Target, a DUF4428 domain-containing protein from Eubacteriales: MAKHTCAICGAQVNLMSEQKLADGTFICRKVCSKKTFKIFDKVEATLDSVNAHIDQVQYGEKVWNQVFVPLLKTKNKEEKLKRFGKNGELYVSPSTGLLAITENRYKIFIFGKTTLACVYRIADLYSYEYETEEVKNSEGKTETKHFCNLLFWNTVGMNPVRFEIRNSKEIEEIAKYFDTLFGIQKTLRNVRNTFSQQVNAFKAVKNAVSAVKDGTMDEIKADETLAALEDASYGDRTEWIAKADAVLSSVQK

Starting minibinder, 93 residues: MSSDRSGGKFTPEEAEAFDTLLDIIADIIAGKLSDEEFERQAAEFGRQVRRLKRLGSYRRIRMLKRVLRIQFGNTPRDNPAGLRMFRRLYRAA

Predicted complex (target, then binder):
Amino acid sequence: MAKHTCAICGAQVNLMSEQKLADGTFICRKVCSKKTFKIFDKVEATLDSVNAHIDQVQYGEKVWNQVFVPLLKTKNKEEKLKRFGKNGELYVSPSTGLLAITENRYKIFIFGKTTLACVYRIADLYSYEYETEEVKNSEGKTETKHFCNLLFWNTVGMNPVRFEIRNSKEIEEIAKYFDTLFGIQKTLRNVRNTFSQQVNAFKAVKNAVSAVKDGTMDEIKADETLAALEDASYGDRTEWIAKADAVLSSVQK
Amino acid sequence: MSSDRSGGKFTPEEAEAFDTLLDIIADIIAGKLSDEEFERQAAEFGRQVRRLKRLGSYRRIRMLKRVLRIQFGNTPRDNPAGLRMFRRLYRAA
Repeated sequence: MAKHTCAICGAQVNLMSEQKLADGTFICRKVCSKKTFKIFDKVEATLDSVNAHIDQVQYGEKVWNQVFVPLLKTKNKEEKLKRFGKNGELYVSPSTGLLAITENRYKIFIFGKTTLACVYRIADLYSYEYETEEVKNSEGKTETKHFCNLLFWNTVGMNPVRFEIRNSKEIEEIAKYFDTLFGIQKTLRNVRNTFSQQVNAFKAVKNAVSAVKDGTMDEIKADETLAALEDASYGDRTEWIAKADAVLSSVQK
Repeated sequence: MSSDRSGGKFTPEEAEAFDTLLDIIADIIAGKLSDEEFERQAAEFGRQVRRLKRLGSYRRIRMLKRVLRIQFGNTPRDNPAGLRMFRRLYRAA
């Protein structure tokens, strides 16, 4: 039986203890895979995306504890969190411009709870989808599970965010909530994507990529150039982004 | 750790794959693809992404994802065809 090495921690793994990634690398299930969300699709992931997601989870835990937990107890109606999901795992904070998807981990049965989180800027949400799955319950009968996928731009972490919802009506509640929340911003996000604007952005993209291909521009500098092009595409969402970034900049570490 | 993290120019195989990916994006921007033509180009897009993954070109895939967000990330909700096209490509990457 062939043995492999976990690309993150170096532990030896086998067919019972390994998780194979889409790029052919392996990570261990017992330690490194558990640093990721259960909903993170490791089969389709590369090692880079796993590492980015692990970093996202580590940072998200800090944001959760320093920003979201204090808001759970707020009596200020403007600071109240909105929750979605079958287990209430999606938290939306309009007052901070952030949202979090959570996963609870228990050390001993129902005790020793820790909360993992991935945090996103609300303004980065560009789409959501509804999906269903048919599964067999413990009695062998088919049940329908309902899921929402949230899709974000300007993130290297877990995307889409897939979470179970209670039923098909909850996707309508989610859609109505975000449409209402982005009312003014939705009007501004009907940004006229003219053909010339899209072509000009693509010219700038091609120039940056060509410079990296030829070695005339450092890849880190090119990433910065492309990030600036992406930021410019946000249009009139700058106030939402500035609010979120101010909160995130106050998080220690 | 991998030398790809230090940054550098594309290998010939990476450059060829990425040129193909950018040509596909250019064709989509031009807006002249039928649904059948789009599905063929999306399949080719997927093949080139898988090629980059086999080469360990994770930085090129990250760059590609940002390019897709720059080009198509502002597609409004009242354009479901455009959103479907973006999601199709983005999920492949």

The site combines a hydrophobic helical surface (target Phe202, Val205, Val209 and Leu226), nearby charges (target Lys213, Glu219 and Glu230), and an aromatic patch around target Tyr126 and Trp153. Binder helices 1 and 3 cover the helical surface, while helix 4 reaches the neighbouring strands. All structures and outcomes here are computed predictions, not measurements. Each variant makes swaps in the running best, initially the starting binder.

## Variant 1

Do R60K, R66A, I70K and R77V make the binder–target association less stable?

Result: Yes, predicted association is far less stable, and the swaps are dropped. The three binder arginines originally form salt bridges with target Glu219, Glu230 and Asp179, while binder Ile70 nestles against target Val205, Leu226 and Leu229. The variant cannot be placed reliably. Removing charged partners and putting lysine on a hydrophobic patch could both contribute.

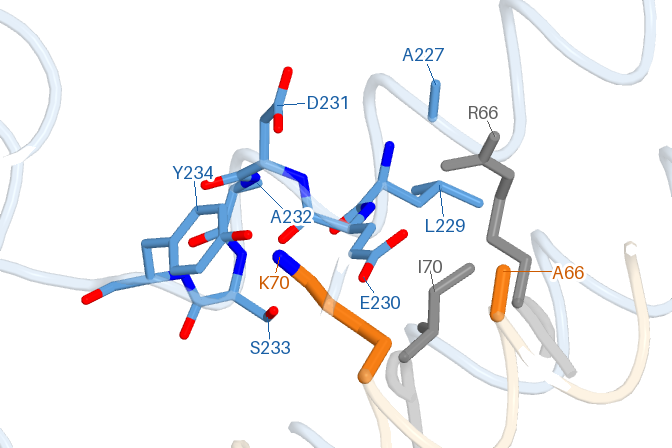
I70K and R66A overlaid on the earlier pose, with old side chains gray, new ones orange, and target residues including Ala227, Leu229 and Glu230 blue. Here and below, any dashes link polar atoms that lie close in one sampled model; some don't hold up in repeat predictions, and the text doesn't count them.

## Variant 2

Do A30V, R62Q, T75Y and F86V confer improved recognition of the target?

Result: No, predicted recognition is about the same, so the starting binder stays. Binder Val30 only grazes target Phe195, as alanine does. Binder Gln62 gives up contact with target Val156, and Tyr75 finds no lasting partner. Binder Val86 keeps target Tyr126 and adds Trp153. These contacts may matter little, or the gains and losses may cancel.

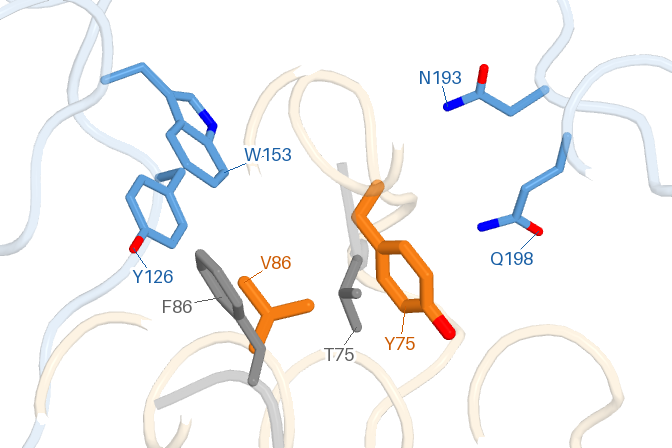
T75Y and F86V with target Tyr126, Trp153, Asn193 and Gln198.

## Variant 3

What consequence would you predict for target engagement from K9S, F10N, I25V and T75N?

Result: Probably weaker engagement, and none is kept. Binder Lys9 and Phe10 originally cover target Val212 through Gly215, binder Ile25 meets target Phe202, and binder Thr75 brushes target Asn193. No dependable pose emerges afterwards. Losing hydrophobic surface at binder positions 10 and 25 is one possible cause.

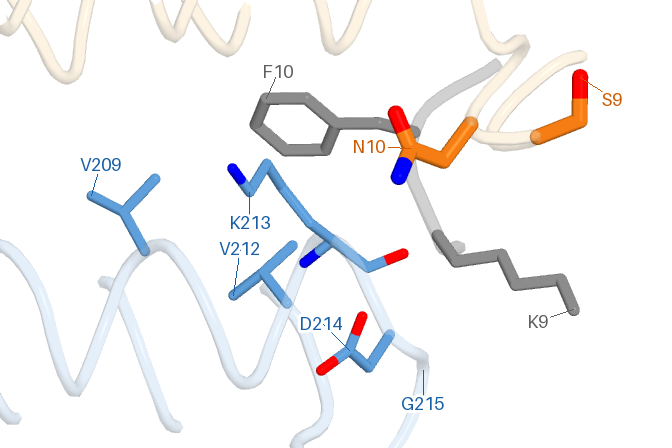
F10N and K9S overlaid on the earlier pose, near target Val212, Lys213, Asp214 and Gly215.

## Variant 4

What happens to binding when the binder carries L22I?

Result: Binding is predicted to deteriorate, so leucine stays. Binder Leu22 rests against target Phe202 and Val209; with isoleucine, the binder's placement is uncertain. The two side chains are equal in size, but isoleucine branches closer to the backbone, which may suit this helical position less well.

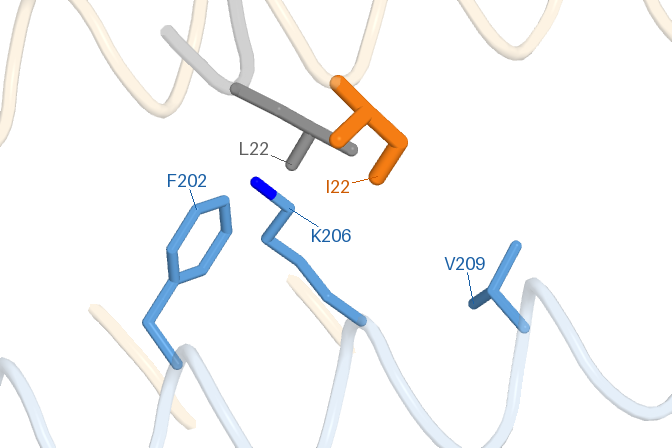
L22I with target Phe202, Lys206 and Val209.

## Variant 5

With R69I, would you call the binder stronger or weaker?

Result: Weaker, by prediction, and arginine is retained. Binder Arg69 lies against target Trp153 and Asn154 and forms a salt bridge with target Glu230. Isoleucine touches target Tyr126, Trp153 and Glu230 but cannot pair with the acid. The new packing, including binder Tyr90 on target Leu151, apparently fails to replace that attraction.

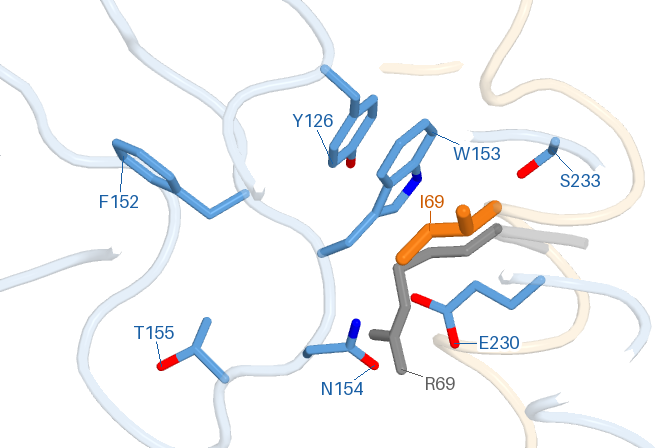
R69I with target Tyr126, Trp153, Asn154 and Glu230.

## Variant 6

Do A15E, F18M, M63L and I70E help or hurt?

Result: They hurt predicted binding and are discarded. Beforehand, binder Ala15 skims target Lys213, while binder Phe18 and Met63 meet target Val209 and Leu226 respectively. The variant's contacts are uncertain. Binder Glu70 would face both hydrophobic residues and the like-charged target Glu230, a plausible liability that this combination does not isolate.

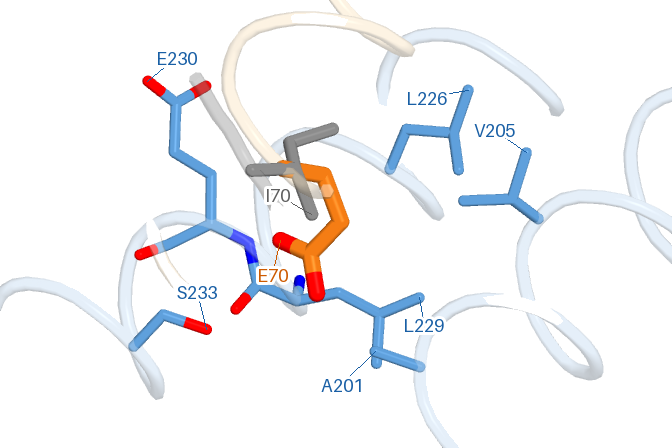
I70E with target Val205, Leu226, Leu229 and Glu230.

## Variant 7

Does R60H make the association less stable?

Result: Yes, the modelled association is less stable, so arginine stays. Binder Arg60 forms a salt bridge with target Glu219. Histidine is shorter and mostly uncharged at neutral pH, so it probably cannot sustain that pairing, although there is no trustworthy pose to confirm this.

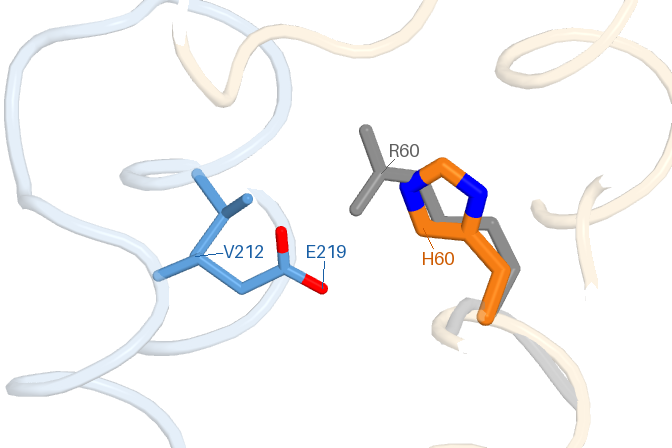
R60H overlaid on the earlier pose, near target Val212 and Glu219.

## Variant 8

Do D4N and F86Y improve recognition of the target?

Result: No, computed recognition is essentially unchanged, and neither is adopted. Binder position 4 gains only a glancing contact with target Glu44, while position 86 loses its packing against target Tyr126. The binder shifts, and its Arg69 leaves target Trp153 and gains a salt bridge with target Glu129, perhaps an even trade.

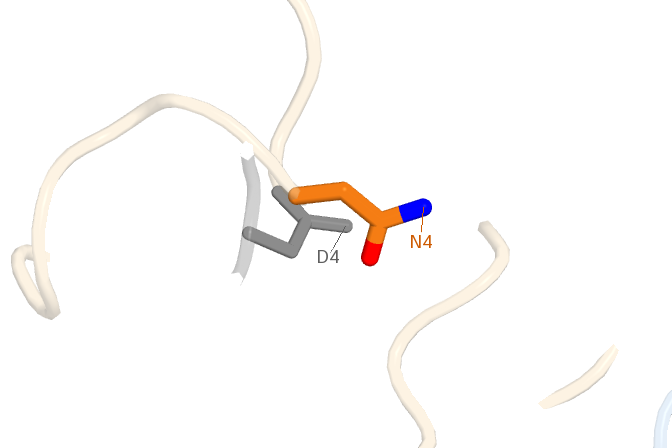
D4N with the old binder overlaid on the new pose and no target residue close enough to draw.

## Variant 9

What would you expect G73A to do to target engagement?

Result: Stronger engagement is predicted, and this becomes the running best. Binder Gly73 scarcely reaches target Trp153, whereas alanine sits against target Ser233 and Tyr234. The pose adjusts, bringing binder Ile29 onto target Phe195 and binder Asn74 onto target Ala201, while some other contacts lapse. The added methyl may fill a small gap and also steady helix 3, since alanine favors helices more than glycine does.

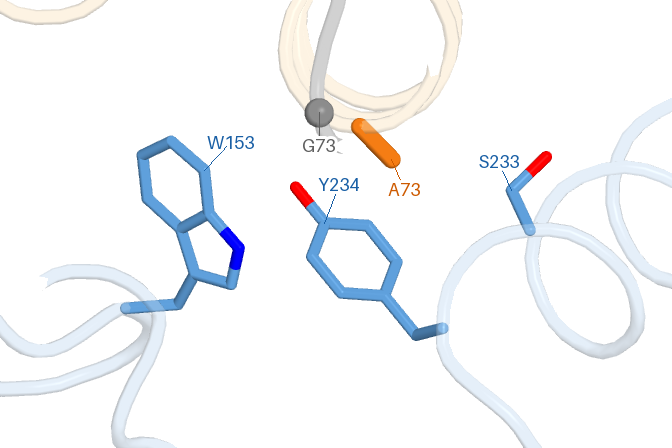
G73A with target Trp153, Ser233 and Tyr234.

## Variant 10

What happens to binding when the binder also carries A17V and F72Y?

Result: Predicted binding improves, and both join G73A in the running best. Binder Phe72 only brushes the aromatic patch; tyrosine settles against target Tyr126, Ser127 and Trp153 and hydrogen-bonds to the serine. Binder position 17 has no persistent target contact before or after. A ring bearing a hydroxyl seems well suited to this mixed surface, though neither swap is tested alone.

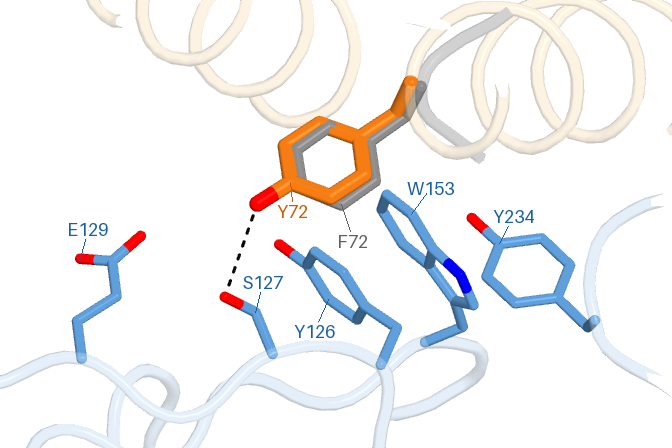
F72Y with target Tyr126, Ser127, Trp153 and Tyr234.

## Variant 11

Would A73W and T75Q give a stronger or weaker binder?

Result: Weaker in the prediction, and both are dropped. Binder Trp73 keeps alanine's contact with target Tyr234 and hydrogen-bonds to the target Ser233 backbone. Binder Gln75 turns a faint contact with target Gln198 into a hydrogen bond. However, binder Arg69 loses its backbone hydrogen bond to target Tyr234, and binder Pro76 leaves target Thr194. The added bulk may disturb its neighbours.

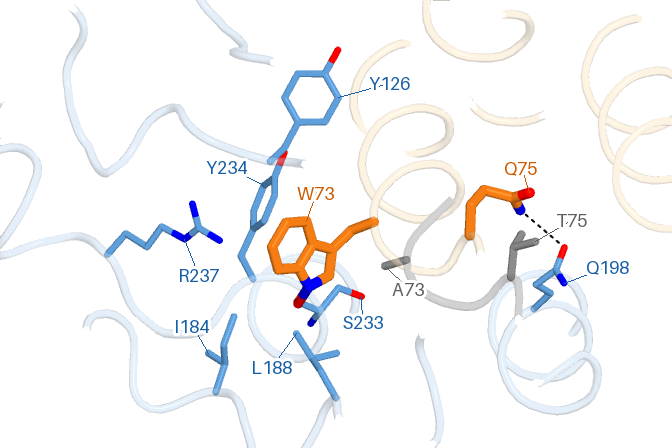
A73W and T75Q with target Tyr126, Gln198, Ser233 and Tyr234.

## Variant 12

Do R66H and I70K help or hurt?

Result: They hurt predicted binding greatly, and the running best stands. Binder His66 contacts target Asp223 but lacks arginine's salt bridge to target Glu230. Binder Lys70 now pairs with that glutamate, yet gives up isoleucine's contact with target Leu226. In the shifted pose, binder Met63 also leaves that leucine, and binder Arg69 loses its bridge to the glutamate. The new charge pair seems a poor exchange for this network.

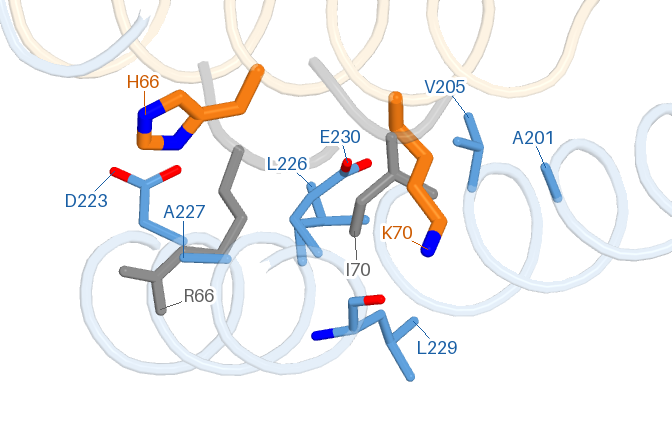
I70K and R66H with target Val205, Asp223, Leu226, Leu229 and Glu230.

## Variant 13

Do G7R, A73R, R77A and N79D make the association less stable?

Result: Yes, computed stability falls, and none is carried forward. Binder positions 7, 77 and 79 have at most fleeting target contacts either way. Binder Arg73 reaches beyond target Tyr234 to Trp153 and Ser233, but binder Tyr72 loses that tryptophan, and binder Arg66 and Arg69 lose hydrogen bonds. As with A73W, crowding is possible, though the accompanying swaps prevent a firm attribution.

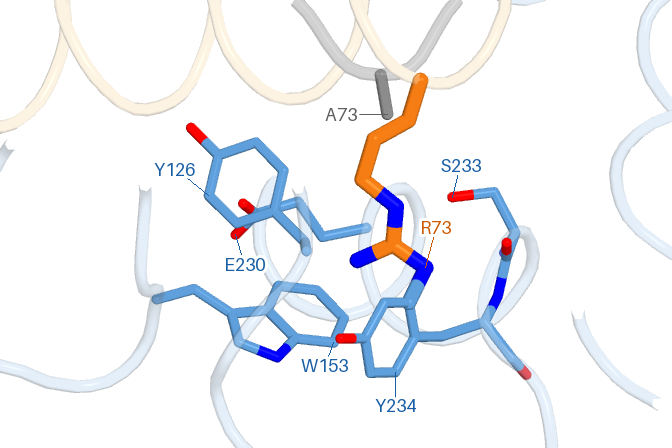
A73R with target Trp153, Ser233 and Tyr234.

## Variant 14

Do I70M and R77Y confer improved recognition?

Result: No, predicted recognition worsens, and both are set aside. Binder Met70 touches the same target residues as isoleucine, and binder Tyr77 gains target Asn190 where arginine has no steady partner. Elsewhere, binder Phe10 leaves target Val209 and binder Arg66 rearranges its contacts. These changes do not clearly explain the decline.

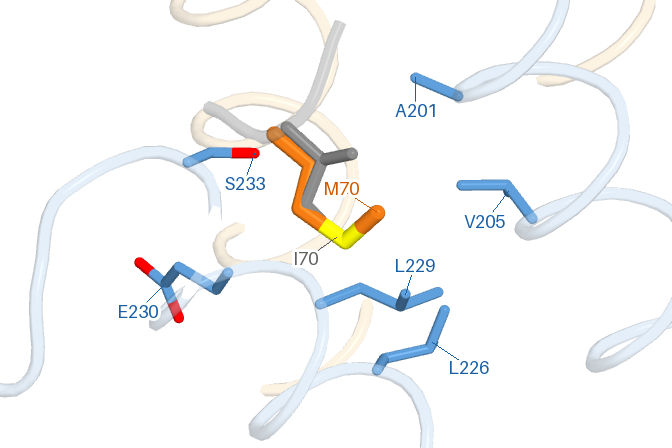
I70M with target Val205, Leu226, Leu229 and Glu230.

## Variant 15

What consequence would you predict for engagement from L22M, V67I, Q71M and P76T?

Result: Stronger engagement is expected, and all four enter the running best. Binder Met22 trades target Phe202 for Val205 while keeping Lys206 and Val209. Binder Ile67 extends from target Val205 to reach Leu226 too, and binder Met71 adds target Ala201 alongside Phe202. Binder Thr76 gives up target Gln198 but hydrogen-bonds to the target Asn193 backbone. Fuller hydrophobic coverage and the new bond may both contribute; no single swap can take the credit.

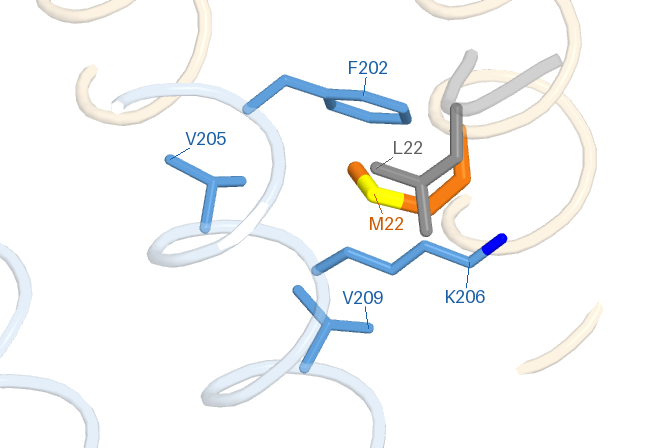
L22M with target Phe202, Val205, Lys206 and Val209.

## What does this target want?

The overall best carries A17V, L22M, V67I, Q71M, F72Y, G73A and P76T. It is predicted to bind far better than the starting binder, with a confidently modelled interface.

Final sequence: MSSDRSGGKFTPEEAEVFDTLMDIIADIIAGKLSDEEFERQAAEFGRQVRRLKRLGSYRRIRMLKRILRIMYANTTRDNPAGLRMFRRLYRAA

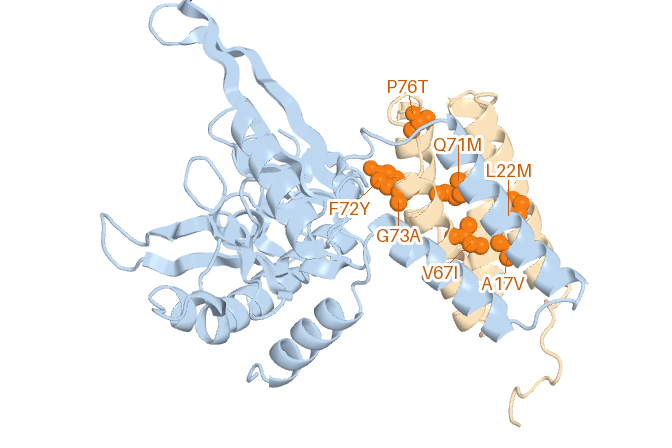
The whole final complex, with the target pale blue, the binder pale orange and side chains that differ from the start as orange spheres.

The predictions favor broad hydrophobic coverage of target Phe202, Val205, Val209, Leu226 and Leu229. The binder supplies it through Phe10, helix 1 residues Phe18, Met22, Ile25 and Ile29, and helix 3 residues Met63, Ile67, Ile70 and Met71. Shape appears to matter too, since even L22I is unfavorable.

Around that core, they favor arginine at binder position 60, facing target Glu219, and at 69, facing target Glu230. Binder Arg66 belongs to the same charged network, though its evidence comes only from combined swaps. Alanine beats glycine at binder position 73, and the favored combinations include Tyr72 against the aromatic patch and Thr76 bonding to the target backbone.

The predictions argue against removing those arginines and, less directly, against charge or methionine at binder position 70 and bulk at 73. A new contact is no guarantee of better predicted binding when neighbouring residues lose theirs.